Scientist: The target is 2-amino-4-hydroxy-6-hydroxymethyldihydropteridine diphosphokinase from Prevotellaceae: MMHSVIISLASNHDAKQNLNEARRCLAQIFSNVKYSNELLTDPINAKRKDKYLNQLAQFESAFDAEQINSRLKAVEQQIGRTDEDRQQGIVRIDLDLLQHDEQRYHLKDWERPYVQKLLPEL

The starting binder is a nanobody: EVQLVESGGGQVETGGSLRLSCQASGSTSSITASAWFRQRPGKEREFVATIIYIFNYITYGSSVKGRFTISRDNAKSTVYLQMNSLKPEDTAVYYCYAETATGESWGQGTQVTVSS

Predicted complex (target, then binder):
């Protein structure tokens, strides 16, 4: 059974390059991924002033939410995530599962204006 | 386009072992990940194991972890599922699954029956 999936992509460091690399990786582990436009936002409660570049993606998958999350973490690891980056507030890539069929995740993110703005583009 | 054919199913006693094979043909170089799913009697199709080629990444469903092993022979375009310590609840049709950037392919399934 194929499940409908929505994820978010975000980066505040080399953001264009890192989102491009994330999309390349996603295309190799999921099929027919559809993307919204990219959208810059200001950081929320962040100590860094760097803007985030955000994007939503939608696809269908045979995998449940646990396996989707596992695959997203693998892509994050592939692009790079170090303790030093975390300490400095650097987010090279952040991939979050927002919806799997009727189940929503990261509920506070659903209230953010950028999510509401980008969803209709999917 | 990719076609998948499973083999190696059959009947086995509780505690026994079977090795399933999934032979891919067609545009096999386009495959980026493979998986096994199963459908037990009266249940929905469920995840068993996956291997993602570019990340060298393998995971298993919780009910089979430690008993089943997925592996790949790229030269033969074949993915295997070694099933050890089989239980009656492992009785199912096992499906091979492959992903490409433009779609997915499913095998026709092979029956595994584990007798008490």
């Amino acid at each position: 059974m194929m499940h409908s999936v929505i994820i978010s992509l975000a980066s505040n460091h080399d953001a264009k390059q890192n989102l491009n690399e994330a999309r390349r990786c996603l295309a190799q582990i999921f099929s027919n991924v559809k993307y919204s436009n990219e959208l810059l936002t200001d950081p929320i409660n962040a100590k860094r002033k760097d803007k985030y570049l955000n994007q939503l993606a939608q696809f269908e998958s045979a995998f449940d939410a646990e396996q989707i999350n596992s695959r997203l973490k693998a892509v994050e690891q592939q692009i790079g995530r170090t303790d030093e980056d975390r300490q400095q507030g650097i987010v090279r890539i952040d991939l979050d599962l927002l919806q799997h069929d009727e189940q929503r995740y990261h509920l506070k993110d659903w209230e953010r204006p950028y999510v509401q703005k980008l969803l209709p583009e999917l | 386009e990719v076609q998948l054919v499973e083999s190696g199913g059959g009947q086995v006693e509780t505690g026994g072992s079977l090795r399933l094979s999934c032979q891919a043909s067609g545009s096999t170089s386009s495959i980026t990940a493979s998986a096994w799913f199963r459908q037990r009697p009266g249940k929905e199709r469920e995840f068993v194991a996956t291997i993602i080629y570019i990340f060298n990444y393998i995971t298993y469903g919780s009910s089979v972890k430690g008993r089943f092993t997925i592996s790949r022979d790229n030269a033969k375009s074949t993915v295997y599922l070694q099933m050890n310590s089989l239980k009656p609840e492992d009785t199912a049709v096992y499906y091979c699954y492959a992903e490409t950037a433009t779609g997915e392919s499913w095998g026709q399934g092979t029956q595994v029956t584990v007798s008490s």

Where does it sit?

Colleague: The structures and outcomes here are all computed predictions, not laboratory measurements. Numbering runs sequentially along each chain, without an antibody scheme.

The binder's framework aromatics Phe37, Phe47 and Trp106, with Tyr97, gather around target Ala62 and Phe63. Its CDR2 loop lies against a helical surface that includes target Cys25, Gln28, Ile29, Arg71, Ala74 and Val75. CDR3 uses its backbone to hydrogen-bond with target Ser31 and Asn32.

Scientist: In which direction does Ala33Val in the binder push binding?

Colleague: Upward, by prediction. In CDR1, alanine only grazes target Arg71, whereas valine rests against target Ile29. The added hydrophobic contact probably outweighs the loss of binder Thr50's hydrogen bond to Arg71. This design becomes the incumbent, the best so far, on which further replacements are made.

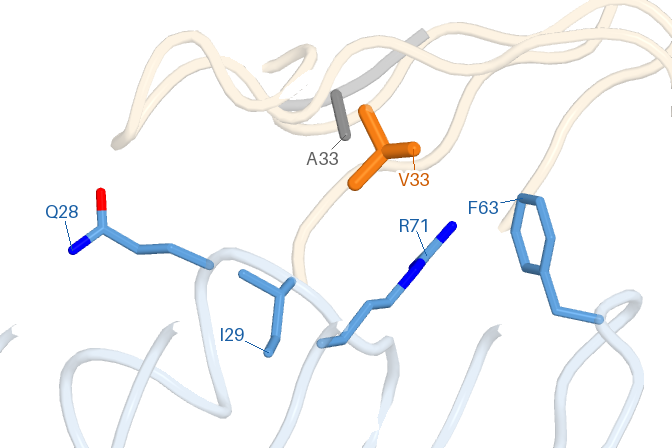
Ala33Val, with the old side chain gray, the new one orange, and target Gln28, Ile29, Phe63 and Arg71 blue. Here and below, any dashes link polar atoms that lie close in one sampled model; some don't hold up in repeat predictions, and the text doesn't count them.

Scientist: Is binding preserved, improved, or reduced following Ile54Phe + Glu104Tyr?

Colleague: Improved, in the prediction, and both join the incumbent. In CDR2, Phe54 meets target Cys25 and Gln28 as isoleucine does. In CDR3, Tyr104 keeps the contact with target Met2 and adds a hydrogen bond to target Glu60, a more natural partner for a hydroxyl than for another carboxylate. Binder Phe55 also gains contact with target Ile29. Neither replacement can be credited alone.

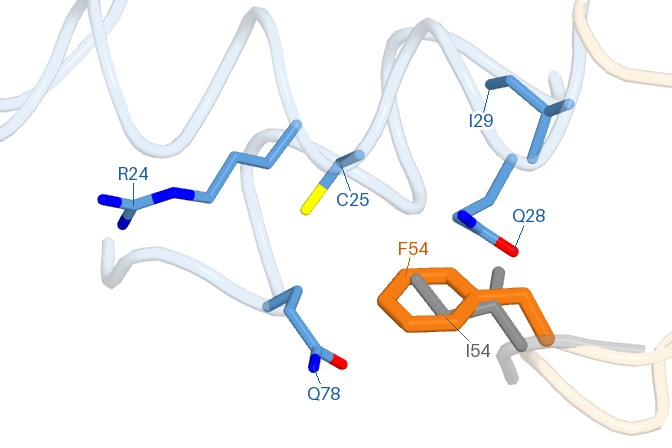
Ile54Phe with target Cys25, Gln28, Ile29 and Gln78.

Scientist: Would Gly103Pro hurt how this binder sticks?

Colleague: Yes, it's predicted to hurt. Glycine's backbone hydrogen bond from CDR3 to target Ser31 disappears, as does binder Glu99's bond to that serine. Proline has no amide hydrogen and restricts the backbone, either of which could spoil the pairing.

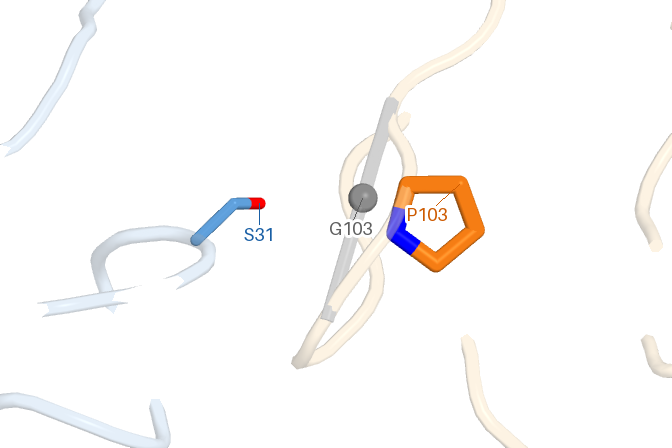
Gly103Pro beside target Ser31.

Scientist: How does Val33Phe + Ile52Glu + Ala101Gln + Gly103Asn fare against the incumbent?

Colleague: Far worse, with no reliable placement predicted, so there are no new contacts to read. In the incumbent, Val33 and Ile52 both touch target Ile29. A bulky ring or a charge beside that hydrophobic residue could be disruptive, but the cause is unresolved.

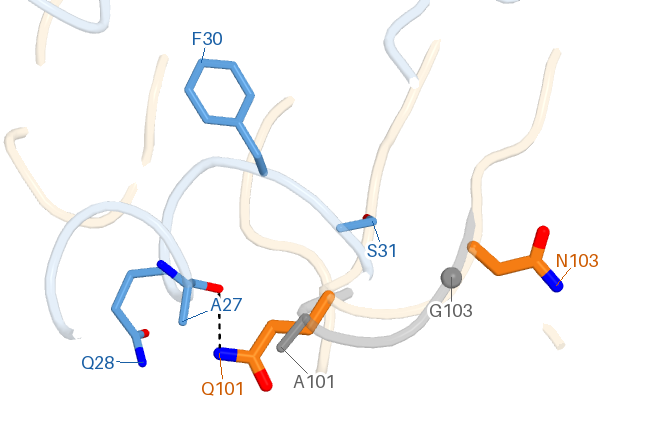
Ala101Gln + Gly103Asn with target Ala27, Gln28, Phe30 and Ser31.

Scientist: Does Gly103Asn alone push affinity up or down?

Colleague: Neither direction, the prediction suggests, so the incumbent keeps glycine. Asparagine preserves the backbone bond to target Ser31. The position therefore seems to need a suitable backbone more than glycine itself, and this replacement alone cannot explain the previous collapse.

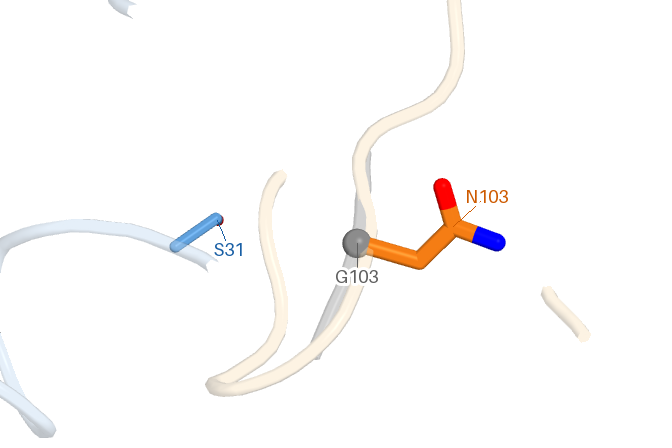
Gly103Asn beside target Ser31.

Scientist: Which way does Val33Trp + Phe55Leu + Thr100Arg + Thr102Glu move binding?

Colleague: Sharply downward, as modelled. In CDR2, Leu55 keeps target Ala74 and Gln78 but loses the ring's contacts with Ile29 and Val75. Binder Tyr104 also loses its bond to target Glu60. Binder Trp33 retains valine's partners and bonds to the backbone of target Ile29, while positions 100 and 102 interact as before. Poorer coverage of the hydrophobic patch is one plausible cause.

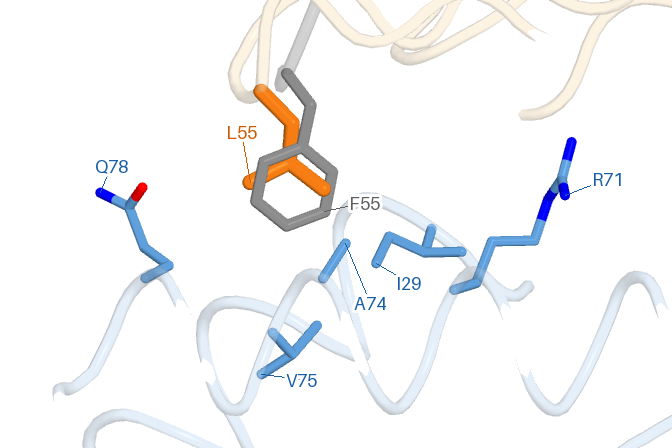
Phe55Leu with target Ile29, Ala74, Val75 and Gln78.

Scientist: Is binding preserved, improved, or reduced with Ile52Thr + Phe54Tyr + Phe55Met + Thr59Ser?

Colleague: Reduced, by prediction. Among these CDR2 replacements, Tyr54 and Ser59 keep their predecessors' contacts. The smaller, more polar Thr52 scarcely reaches isoleucine's partners, target Ile29 and Arg71, and binder Met55 lets go of Ile29 too. That thinner packing may be responsible, though binder Tyr104's bond to target Glu60 also goes.

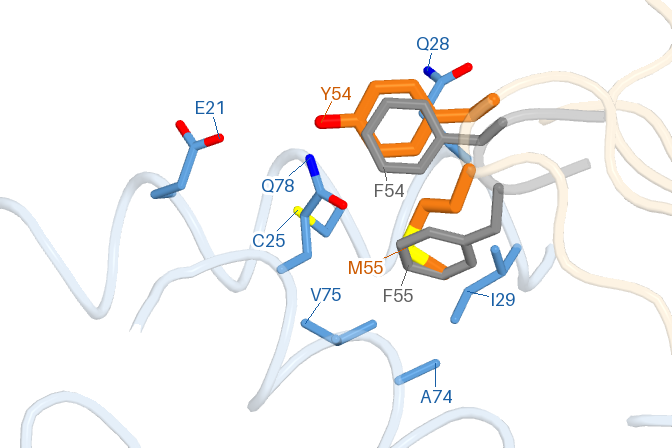
Phe55Met + Phe54Tyr with target Cys25, Gln28, Ile29, Ala74 and Val75.

Scientist: Would Ile52Val + Phe54Ile + Tyr57Phe + Tyr104Ser hurt?

Colleague: No, likely no real effect on predicted binding, and the incumbent stays. Binder Val52 holds target Ile29 and Arg71, and binder Phe57 settles against target Ser70 and Arg71, where tyrosine only brushes Ser70. This may offset the losses: position 54 gives up target Cys25, position 55 target Ile29, and position 104 the bond to target Glu60.

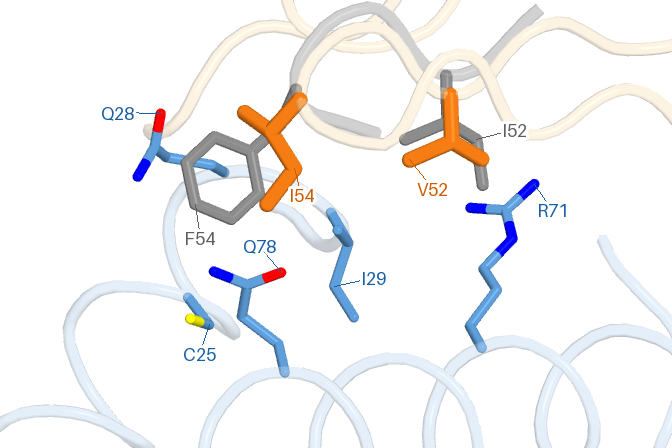
Phe54Ile + Ile52Val with target Cys25, Gln28, Ile29 and Arg71.

Scientist: How does Phe55Met + Glu99Tyr + Thr102Asp + Gly103Arg compare with the incumbent?

Colleague: It is predicted to fare far worse. Binder Tyr99 trades glutamate's bond to target Ser31 for contacts along target Ala27 to Ser31, and the backbone bond to Ser31 passes from binder position 103 to 102. Meanwhile binder Val33 and Thr50 leave target Phe63, and binder Met55 misses target Ile29. The new loop contacts seem to come at the expense of hydrophobic packing.

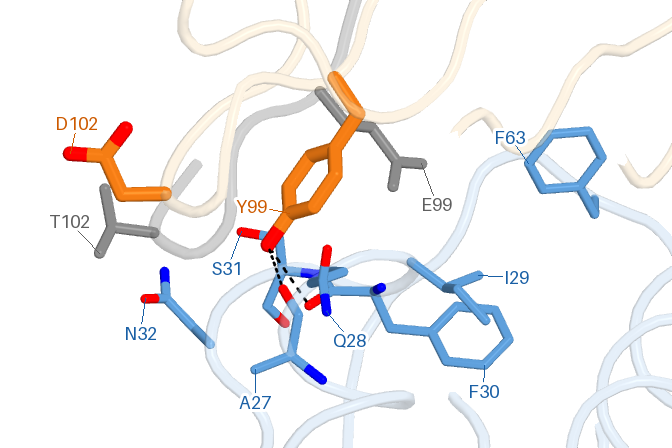
Glu99Tyr + Thr102Asp with target Ala27 through Asn32 and Phe63.

Scientist: What is your view on Thr50Lys: affinity up or down?

Colleague: Down, as computed. This CDR2 position still touches target Phe63, but lysine brings a positive charge close to target Arg71. Repulsion is a reasonable explanation, even though binder Glu99 gains a salt bridge to that arginine. Binder Val33 also loses target Ile29.

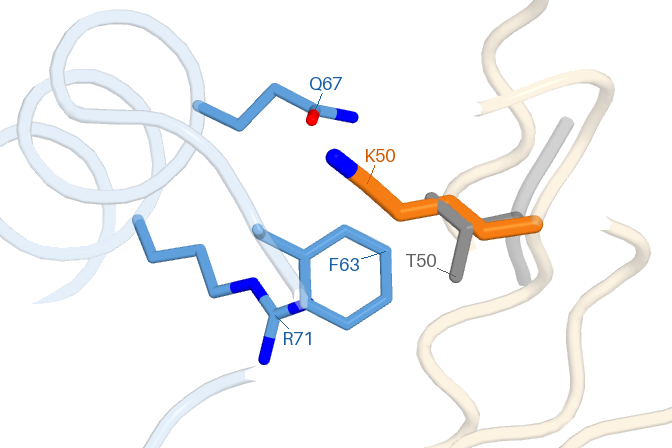
Thr50Lys with target Phe63, Gln67 and Arg71.

Scientist: In which direction does Thr59Ile + Tyr97Ser push binding?

Colleague: Steeply downward in the prediction, which yields no trustworthy arrangement of the complex. In the incumbent, Thr59 hydrogen-bonds to target Gln67, and Tyr97 lies on target Ala62 and Phe63. Isoleucine lacks the hydroxyl and serine lacks the ring, so either loss could matter.

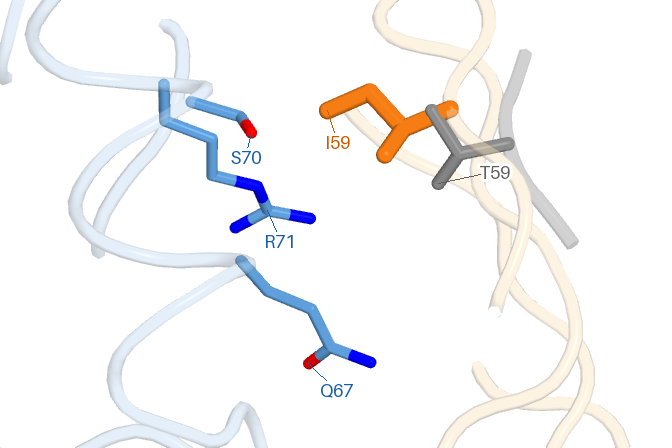
Thr59Ile with target Gln67, Ser70 and Arg71.

Scientist: Does Thr59Tyr + Glu99Leu preserve, improve, or reduce binding?

Colleague: It greatly reduces predicted binding. Position 59 shifts its hydrogen bond from target Gln67 to the backbone of Ser70. Position 99 exchanges its bond to target Ser31 for packing along Ile29, Phe30 and Ser31. As in the design with Tyr99, binder Val33 and Thr50 come off target Phe63, suggesting that those contacts are hard to compensate for.

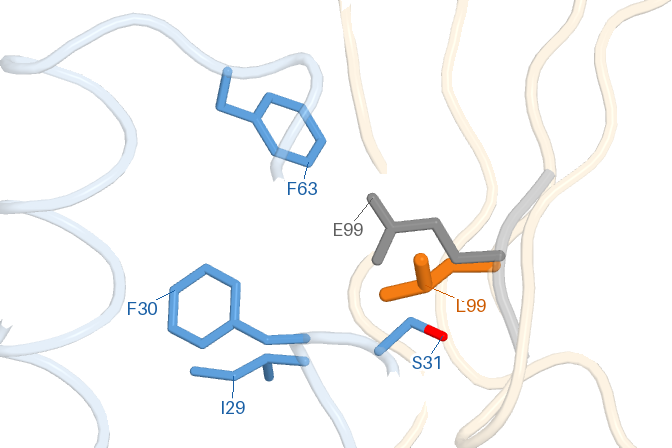
Glu99Leu with target Ile29, Phe30, Ser31 and Phe63.

Scientist: Would Ala101Trp weaken the binder's hold?

Colleague: Yes, it's expected to. This CDR3 residue pairs backbone to backbone with target Asn32 both before and after, and the large ring gains no steady partner. The contacts don't explain the decline.

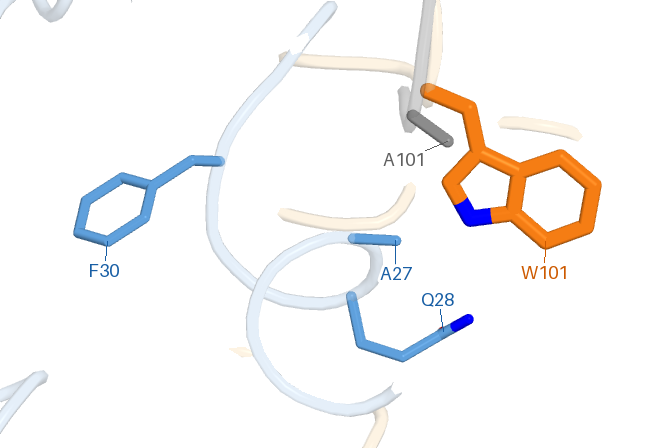
Ala101Trp with target Ala27, Gln28 and Phe30.

Scientist: How does Ala35Gly + Ile52Leu + Phe54Trp + Tyr104Val fare?

Colleague: Far worse than the incumbent, as modelled. Removing the methyl group at CDR1 position 35 ends its contact with target Phe63, which binder Val33 also loses. Binder Val104 has no bond to target Glu60 and hardly reaches Met2. Position 52 keeps its partners and position 54 adds target Gln78, apparently too little to compensate.

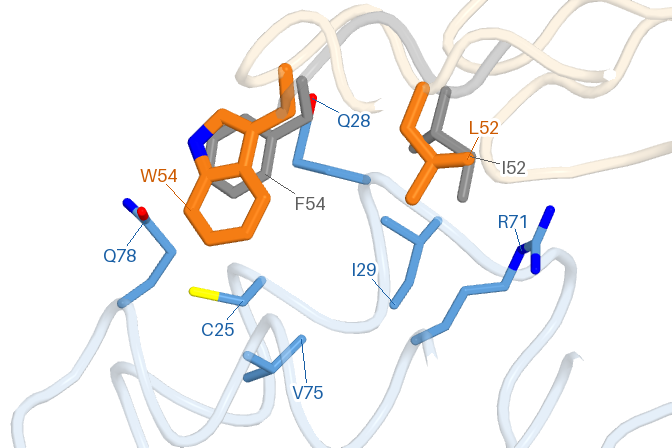
Phe54Trp + Ile52Leu with target Cys25, Gln28, Ile29, Arg71 and Gln78.

Scientist: Would you expect Phe55Tyr + Tyr104Glu to push affinity up or down?

Colleague: Down, by prediction. Binder Tyr55 keeps target Ile29 and Ala74 but loses Val75 and Gln78, perhaps because its hydroxyl fits that largely nonpolar patch poorly. Binder Glu104 retains target Met2 without the bond to Glu60. Either could contribute.

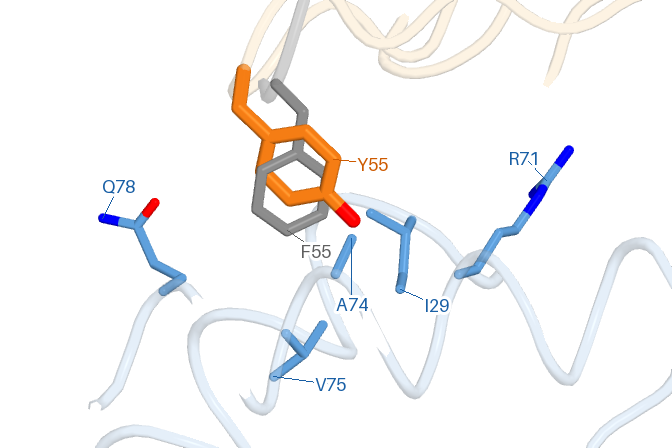
Phe55Tyr with target Ile29, Ala74, Val75 and Gln78.

Scientist: Which way does Ser34Val + Tyr53Phe + Tyr57Gln + Ala101Pro push binding?

Colleague: Upward, as computed, making this the new incumbent. Binder positions 34 and 53 have no steady target contact before or after, and position 57 gives up its faint touch on target Ser70. Binder Pro101 keeps the backbone bond with target Asn32, presumably through its carbonyl, and may stiffen CDR3.

Elsewhere, binder Phe54 gains target Ile29 and Gln78, and binder Tyr97 gains target Met2. Binder Phe55 releases Gln78, and binder Thr59 and Glu99 lose their hydrogen bonds. The benefit looks indirect and cannot be assigned to one replacement.

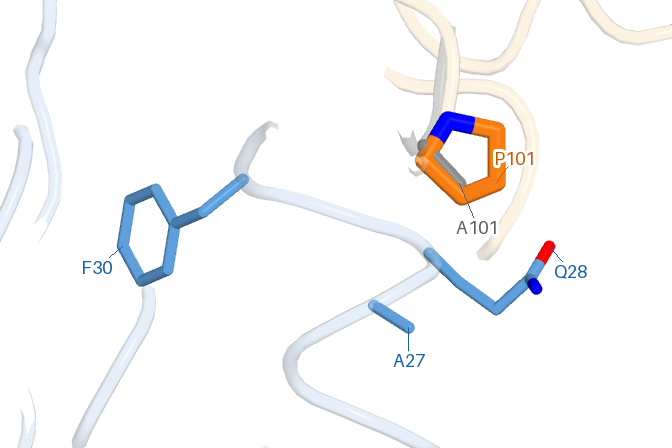
Ala101Pro with target Ala27, Gln28 and Phe30.

Scientist: Which design is best overall?

Colleague: That one, predicted to be far better than the start. It carries Ala33Val + Ser34Val + Tyr53Phe + Ile54Phe + Tyr57Gln + Ala101Pro + Glu104Tyr: EVQLVESGGGQVETGGSLRLSCQASGSTSSITVVAWFRQRPGKEREFVATIIFFFNQITYGSSVKGRFTISRDNAKSTVYLQMNSLKPEDTAVYYCYAETPTGYSWGQGTQVTVSS

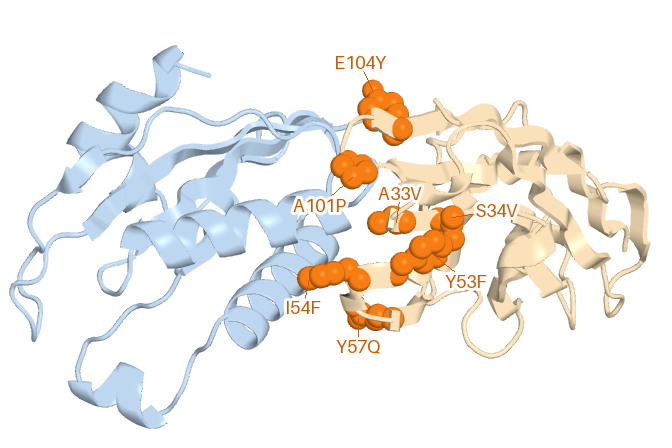
The final complex, with the target pale blue, the binder pale orange, and side chains that differ from the start as orange spheres.

Scientist: What does this target want from a binder?

Colleague: The predictions favor close coverage of two hydrophobic patches. Target Ala62 and Phe63 are enclosed by binder Val33, Ala35 and Thr50, all compact, and the aromatics Phe37, Phe47, Tyr97 and Trp106. Val33 also reaches target Ile29 and is the only replacement that helps in isolation. Around Ile29, binder Phe54 and Phe55 cover the helical patch, with Ile52 against target Arg71. Phenylalanine looks preferable at 55, though it is never replaced alone, and an aliphatic residue seems to suit 52.

In CDR3, they favor a backbone at binder positions 100, 101 and 103 that pairs with target Ser31 and Asn32. Alanine or proline fits at 101, and glycine or asparagine at 103. Binder Tyr104 suits target Met2 and Glu60, although one design lacking both it and Phe54 holds level.

They disfavor lysine at 50 near target Arg71, tryptophan at 101 and proline at 103. Designs with large rings at 33 or hydrophobic replacements at 99 also fare poorly, with the blame uncertain. Extra contacts elsewhere do not appear to repay a looser hold on target Phe63.